# Shaping a minibinder against a DUF1819 family protein

The surface this binder covers is mostly helical, with aromatic and aliphatic side chains lying among charged and polar ones. It belongs to a DUF1819 family protein from Enterobacterales, and the binder is a helical miniprotein of 78 residues.

Target: MRYARTIRWRIEGLGDEFMTDLLAASERAYVQMLMMSLLIHSPVVADFMRHTLAEARRTYKPALTADAWSEFYDTRVRAYAELGGFSDSTVKKMGNNAIKALVDSGYLSDSRTKKIQPVYLMPEVKDWLVRLGREDLIEVMECTI

Starting binder: SALERLIDSAFRNLNDVVEDVDLDDDQKEKVEIAFEAYDEYEKAVKSGEHLSKFEKRLVLLLLNDATDYIAFGGDEAQ

Folding the sequences together gives this model.
Amino acid sequence: MRYARTIRWRIEGLGDEFMTDLLAASERAYVQMLMMSLLIHSPVVADFMRHTLAEARRTYKPALTADAWSEFYDTRVRAYAELGGFSDSTVKKMGNNAIKALVDSGYLSDSRTKKIQPVYLMPEVKDWLVRLGREDLIEVMECTI
Amino acid sequence: SALERLIDSAFRNLNDVVEDVDLDDDQKEKVEIAFEAYDEYEKAVKSGEHLSKFEKRLVLLLLNDATDYIAFGGDEAQ
Repeated sequence: MRYARTIRWRIEGLGDEFMTDLLAASERAYVQMLMMSLLIHSPVVADFMRHTLAEARRTYKPALTADAWSEFYDTRVRAYAELGGFSDSTVKKMGNNAIKALVDSGYLSDSRTKKIQPVYLMPEVKDWLVRLGREDLIEVMECTI
Repeated sequence: SALERLIDSAFRNLNDVVEDVDLDDDQKEKVEIAFEAYDEYEKAVKSGEHLSKFEKRLVLLLLNDATDYIAFGGDEAQ
């Protein structure tokens, strides 16, 4: 594959065995391994799941609100001043892409209604999280706090 | 197929992400590689060429990597 050597940011740091398993995975495991790789490299998305999505599930909310990302991000900016340098349009694009990732991996029904859906991690995905020393992400990805 | 729908969705999303954005050189490179991969994929699908699951998954991975790099992890130092 002539393109495989250009994937450096998200997957290469996880090693050749991970890439092989990812490309050969079942459909459910594939989307979960993609989400796992995103969370490892983008802590803000993991924090959104940990604080906003898990709380919504714990309090039996049927869906995320339209403002869920912006309210989450405002809280982070107050805690970490270095995040205050991004424009409103950049923060909105971050949120839209976080929501899309949650839809594609099965946590949300679609980008419009954002109905919250249960996700059960495939055993091979849990095994990879353990192997990578990221057992903390198992709770995040299963929304168990 | 579900995989082909994901690829088309990722392509549209990458176009949305780059709209009206001044990309740095590293971001431009990732976008160019991802769009080149999608163009080859689209040509193969239109011509009836068989693409393996591995080839399709690689196209999806390139599109998502570019999107995530721009949306979450872009850095002028990289």

All structures and outcomes here are computed, so experiments might show something different. Each candidate is made from the parent, the best design so far, and compared with it. Edits always name binder residues.

## Helices 1 and 2

The first candidate carries N13D. Binder N13 hydrogen-bonds to target N97 and lies against K100. Predicted binding falls sharply, and the model finds no reliable placement. Aspartate cannot donate a hydrogen bond as asparagine does, which may matter more than gaining a charge near lysine.

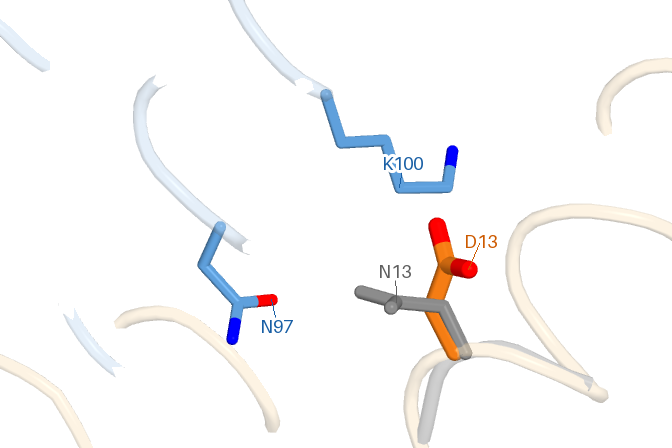
N13D, overlaid on the parent's pose near target N97 and K100, with the old side chain gray, the new one orange and target residues blue. In every panel, a dashed line is a polar contact in that particular model; the text counts only contacts that most of the models share.

I33E replaces an isoleucine resting on target Y3 and T6. The complex is predicted to form about as readily. The glutamate only grazes target I7, and binder E40 loses its bonds to target R2 and Y3. New contacts elsewhere, including a salt bridge from binder R57 to target E27, may compensate.

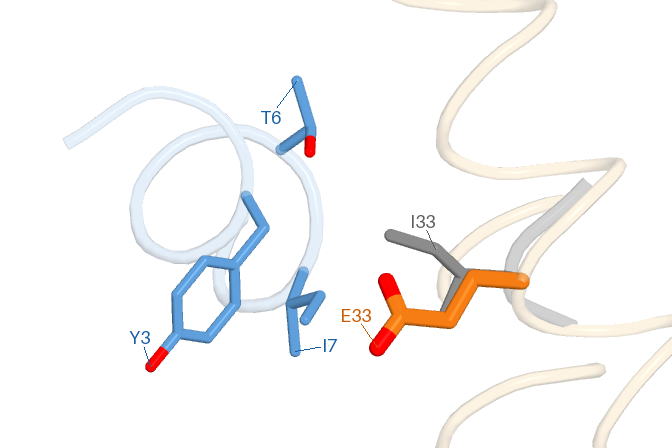
I33E with target Y3, T6 and I7.

E40A removes the glutamate that pairs with target R2 and hydrogen-bonds to Y3. The model suggests that this loosens binding, and it gives no dependable pose. Losing those bonds is a possible cause, though the previous candidate lost them without a net penalty.

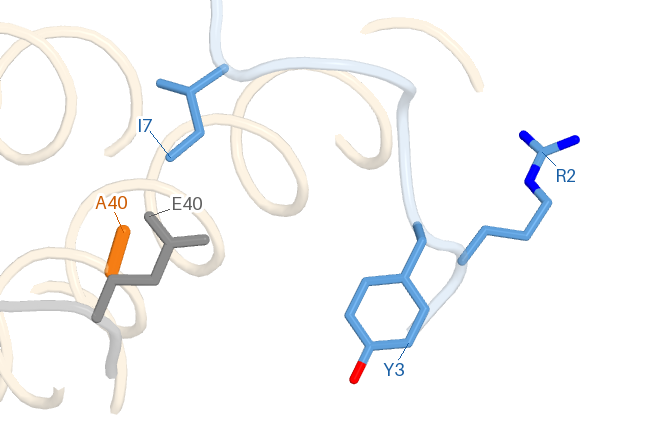
E40A with target R2, Y3 and I7.

## The contact faces of the helices

A37F and D68M come together. Binder A37 sits against target Y3, while D68 lies on W9 and forms a salt bridge with R10. Predicted binding is greatly reduced, with no trustworthy pose. Phenylalanine may be too bulky for the alanine's space, but the edits cannot be judged separately.

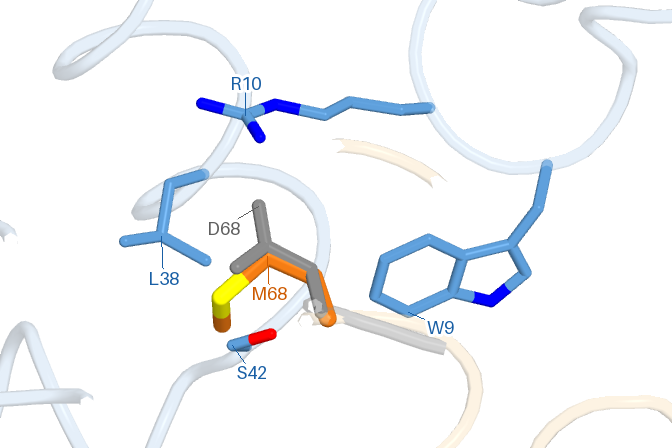
D68M, overlaid on the parent's pose, with target W9, R10, L38 and S42.

The next candidate pairs I33V with N64E. Binder I33 contacts target Y3 and T6, and N64 just brushes R10 and L34. The modeled complex forms about as readily as the parent's. Valine keeps the Y3 contact, while glutamate pairs with target R10 but approaches the negative D104, so attraction and repulsion may cancel.

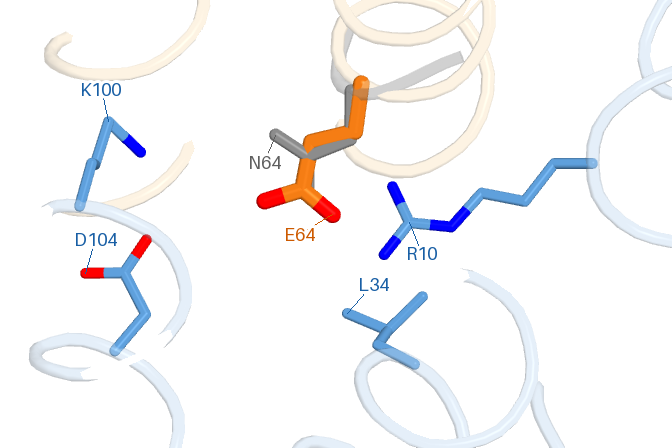
N64E with target R10, L34, K100 and D104.

V17I and F54I alter a valine whose backbone hydrogen-bonds to target K93 and a phenylalanine lying on L23. The model suggests essentially no change in binding. Binder I17 grazes target N97, and I54 still covers L23, so an aromatic ring seems unnecessary there.

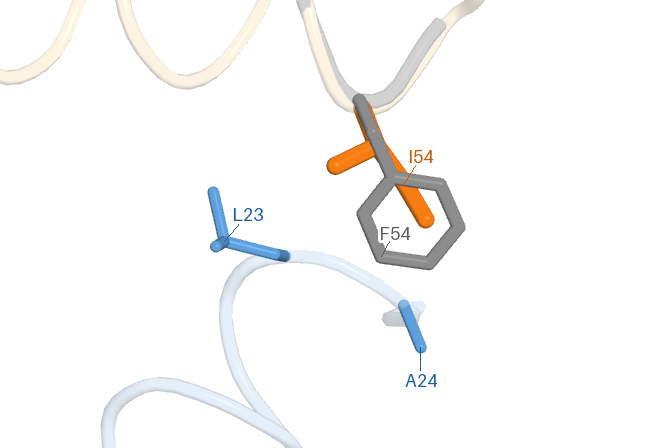
F54I with target L23 and A24.

E55R reverses the charge of a residue with no lasting target contact. Predicted binding is about the same. Arginine finds no steady partner either, which probably explains the indifference. The starting design remains the parent.

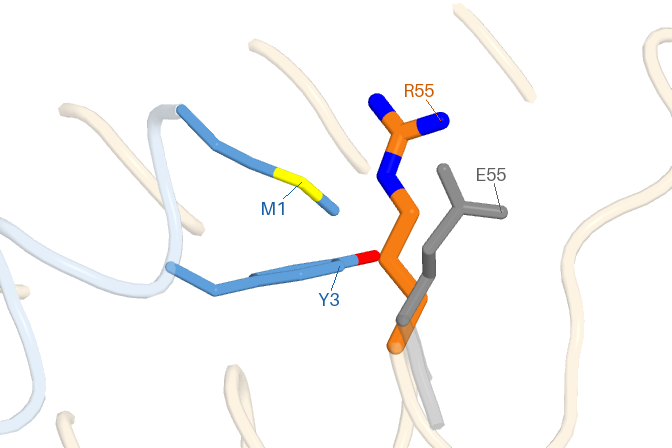
E55R with target M1 and Y3.

## Around target W9, R10 and K100

D65A and D68N remove two negative charges from helix 3. Binder D65 hydrogen-bonds to the backbone of target R10, and D68 touches W9 and pairs with R10. The complex is predicted to form far more readily, and this candidate becomes the parent.

Binder A65 now rests on target W9 and R10, and N68 on L38. Binder K30 also reaches target W9, and E29 pairs with R5. Carboxylates are costly to strip of water, so neutral residues may suit this partly greasy surface despite the lost bonds. Neither edit can take the credit alone.

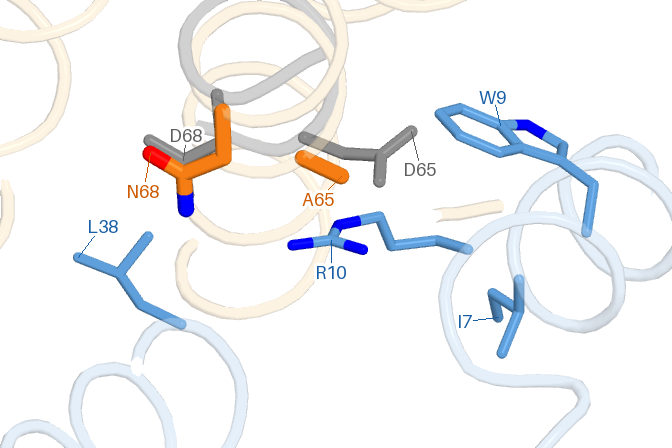
D65A and D68N with target I7, W9, R10 and L38.

N64E now comes alone, replacing an asparagine that skims target L34. The model suggests much looser binding. Glutamate again lies near target D104, but pairs with K100 instead of R10, and binder S9 loses its hydrogen bond to K100. Diverting that lysine may explain why the edit fares differently in this parent.

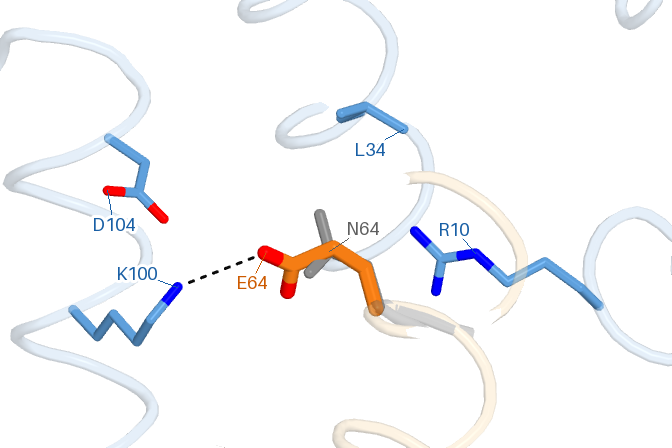
N64E with target R10, L34, K100 and D104.

## Hydrophobic contacts and the helix 1 edge

L58M and L61D replace leucines that contact target I7 and target M19 and L22, respectively. Predicted binding drops steeply, and no convincing pose emerges. Burying aspartate among hydrophobic side chains is the likelier problem, although the methionine may contribute.

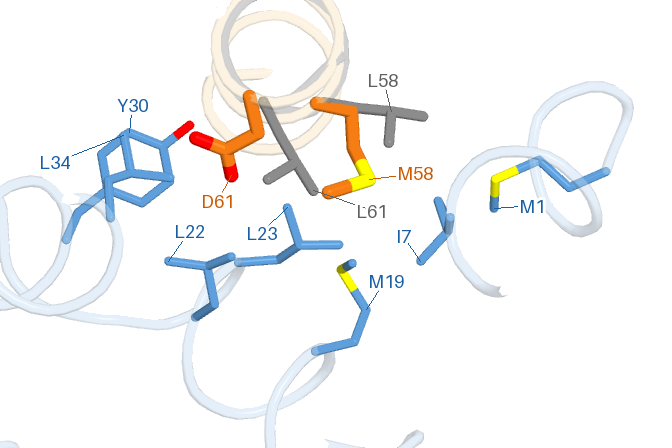
L61D and L58M, overlaid on the parent's pose, with target M1, I7, M19, L22, L23, Y30 and L34.

N13D returns in the current parent, where the asparagine still bonds to target N97 and leans on K100. The modeled complex forms far less readily. Aspartate hardly reaches K100, the binder shifts, and salt bridges to target R2 and R5 disappear. Both attempts point to a need for the neutral amide.

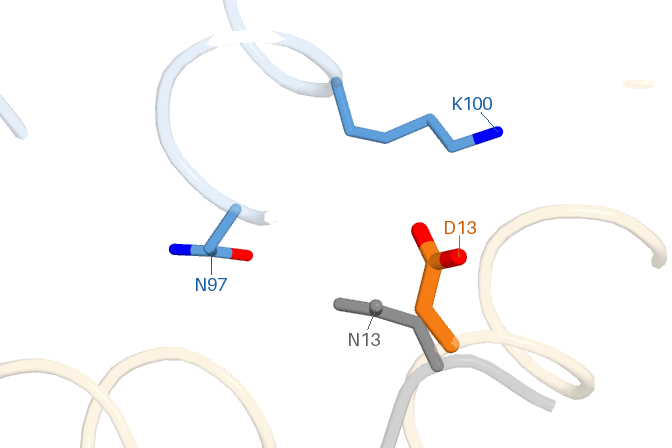
N13D with target N97 and K100.

L61V and D75L change a leucine on target M19 and L22 and a loop aspartate with no stable contact. The model suggests tighter binding, and both edits enter the parent. Valine keeps those partners and adds target Y30, while binder L75 settles against target V44, L83, F86 and M94. Covering that hydrophobic patch is an appealing explanation, but the edits are not tested apart.

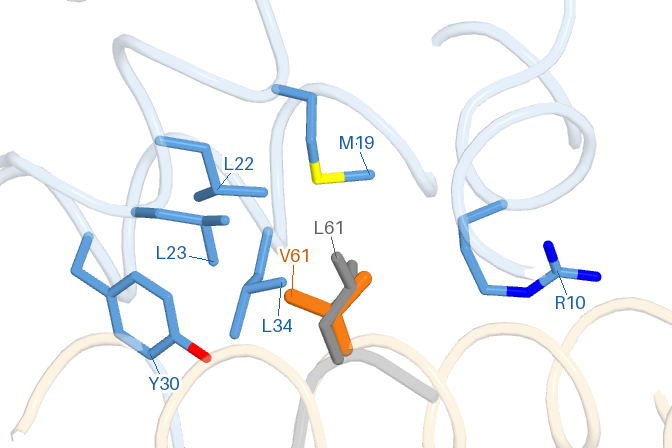
L61V with target R10, M19, L22, L23, Y30 and L34.

## From target L23 and Y30 to N97

F54P replaces a ring that now lies on target L23 and A24. Predicted binding improves, and the edit is kept. Proline makes only glancing contact with L23, while binder L62 regains target Y3. The contacts do not readily explain the gain, though proline may steady the start of helix 3.

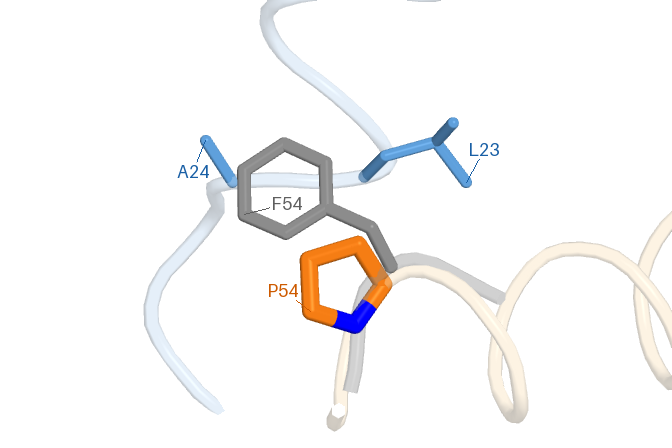
F54P with target L23 and A24.

L60M changes a leucine touching target Y30 and L34. The complex is predicted to form less readily. Methionine keeps only Y30, so this more flexible side chain appears to give up L34 for nothing in return.

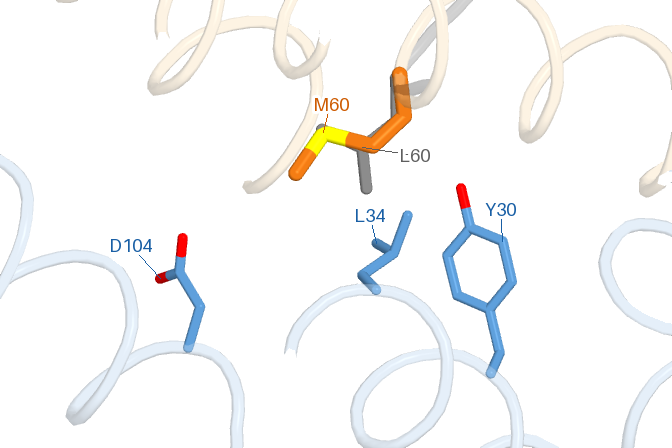
L60M with target Y30, L34 and D104.

L6E and A71K put charges in place of a leucine on target D104 and an alanine on N97. The model suggests far looser binding. Binder E6 pairs with target K100, and K71 presses on F86, T90 and M94. The pose moves, and binder S9 and V17 lose their hydrogen bonds to target K100 and K93. Diverting K100 or forcing lysine into greasy surroundings could each be responsible.

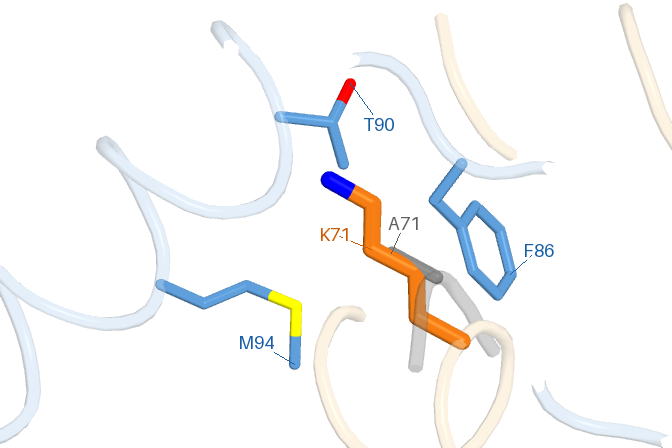
A71K with target F86, T90 and M94, the parent overlaid on the new pose.

L60H replaces the leucine lying on target Y30 and L34. Predicted binding improves, and the edit is carried forward. Like methionine, histidine keeps only Y30, but it also hydrogen-bonds to that tyrosine, which plausibly outweighs losing L34.

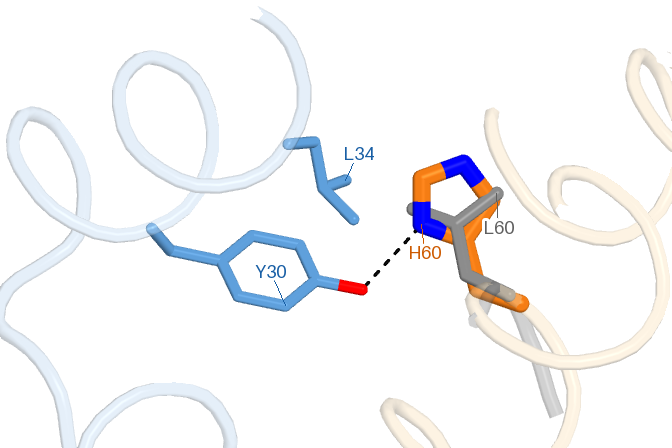
L60H with target Y30 and L34.

## The whole interface

The best design carries F54P, L60H, L61V, D65A, D68N and D75L. It is predicted to bind far better than the starting design, with a confidently modeled interface.

Final binder: SALERLIDSAFRNLNDVVEDVDLDDDQKEKVEIAFEAYDEYEKAVKSGEHLSKPEKRLVHVLLNAATNYIAFGGLEAQ

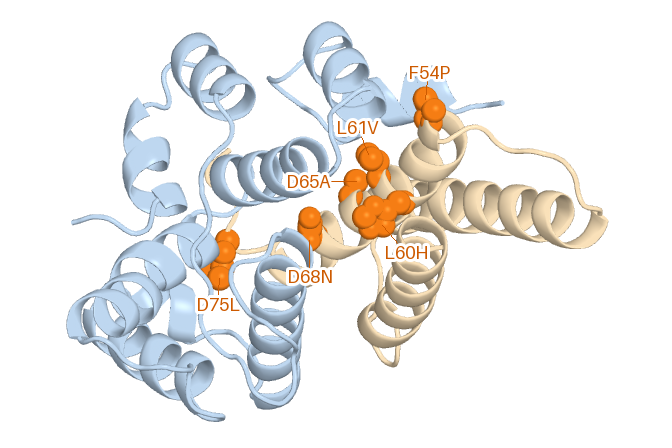
The final complex, with the target pale blue, the binder pale orange and side chains that differ from the start as orange spheres.

The predictions favor hydrophobic coverage along helix 3 and the loop after it. Binder L58 covers target Y3 and I7, and V61 covers M19, L22 and Y30. Binder F72, never edited, sits among target L38, V44, V45 and M94, with L75 reaching L83 and F86. Near target W9 and L38, the favored pairing is small, neutral alanine at binder 65 with asparagine at 68.

Polar groups do best with specific partners: binder N13 with target N97, S9 with K100, H60 with Y30, and R57 with E27 and the nearby backbone. The model also prefers proline at binder 54 and keeping glutamate at 40, while 33 and 55 tolerate the changes tried.

The predictions argue against aspartate at binder 13, methionine at 60 and new acids that compete for target K100. On the less certain evidence of paired edits, they also discourage bulk at binder 37 and charge at 61 or 71. A new salt bridge is worth judging by what it displaces as well as what it adds.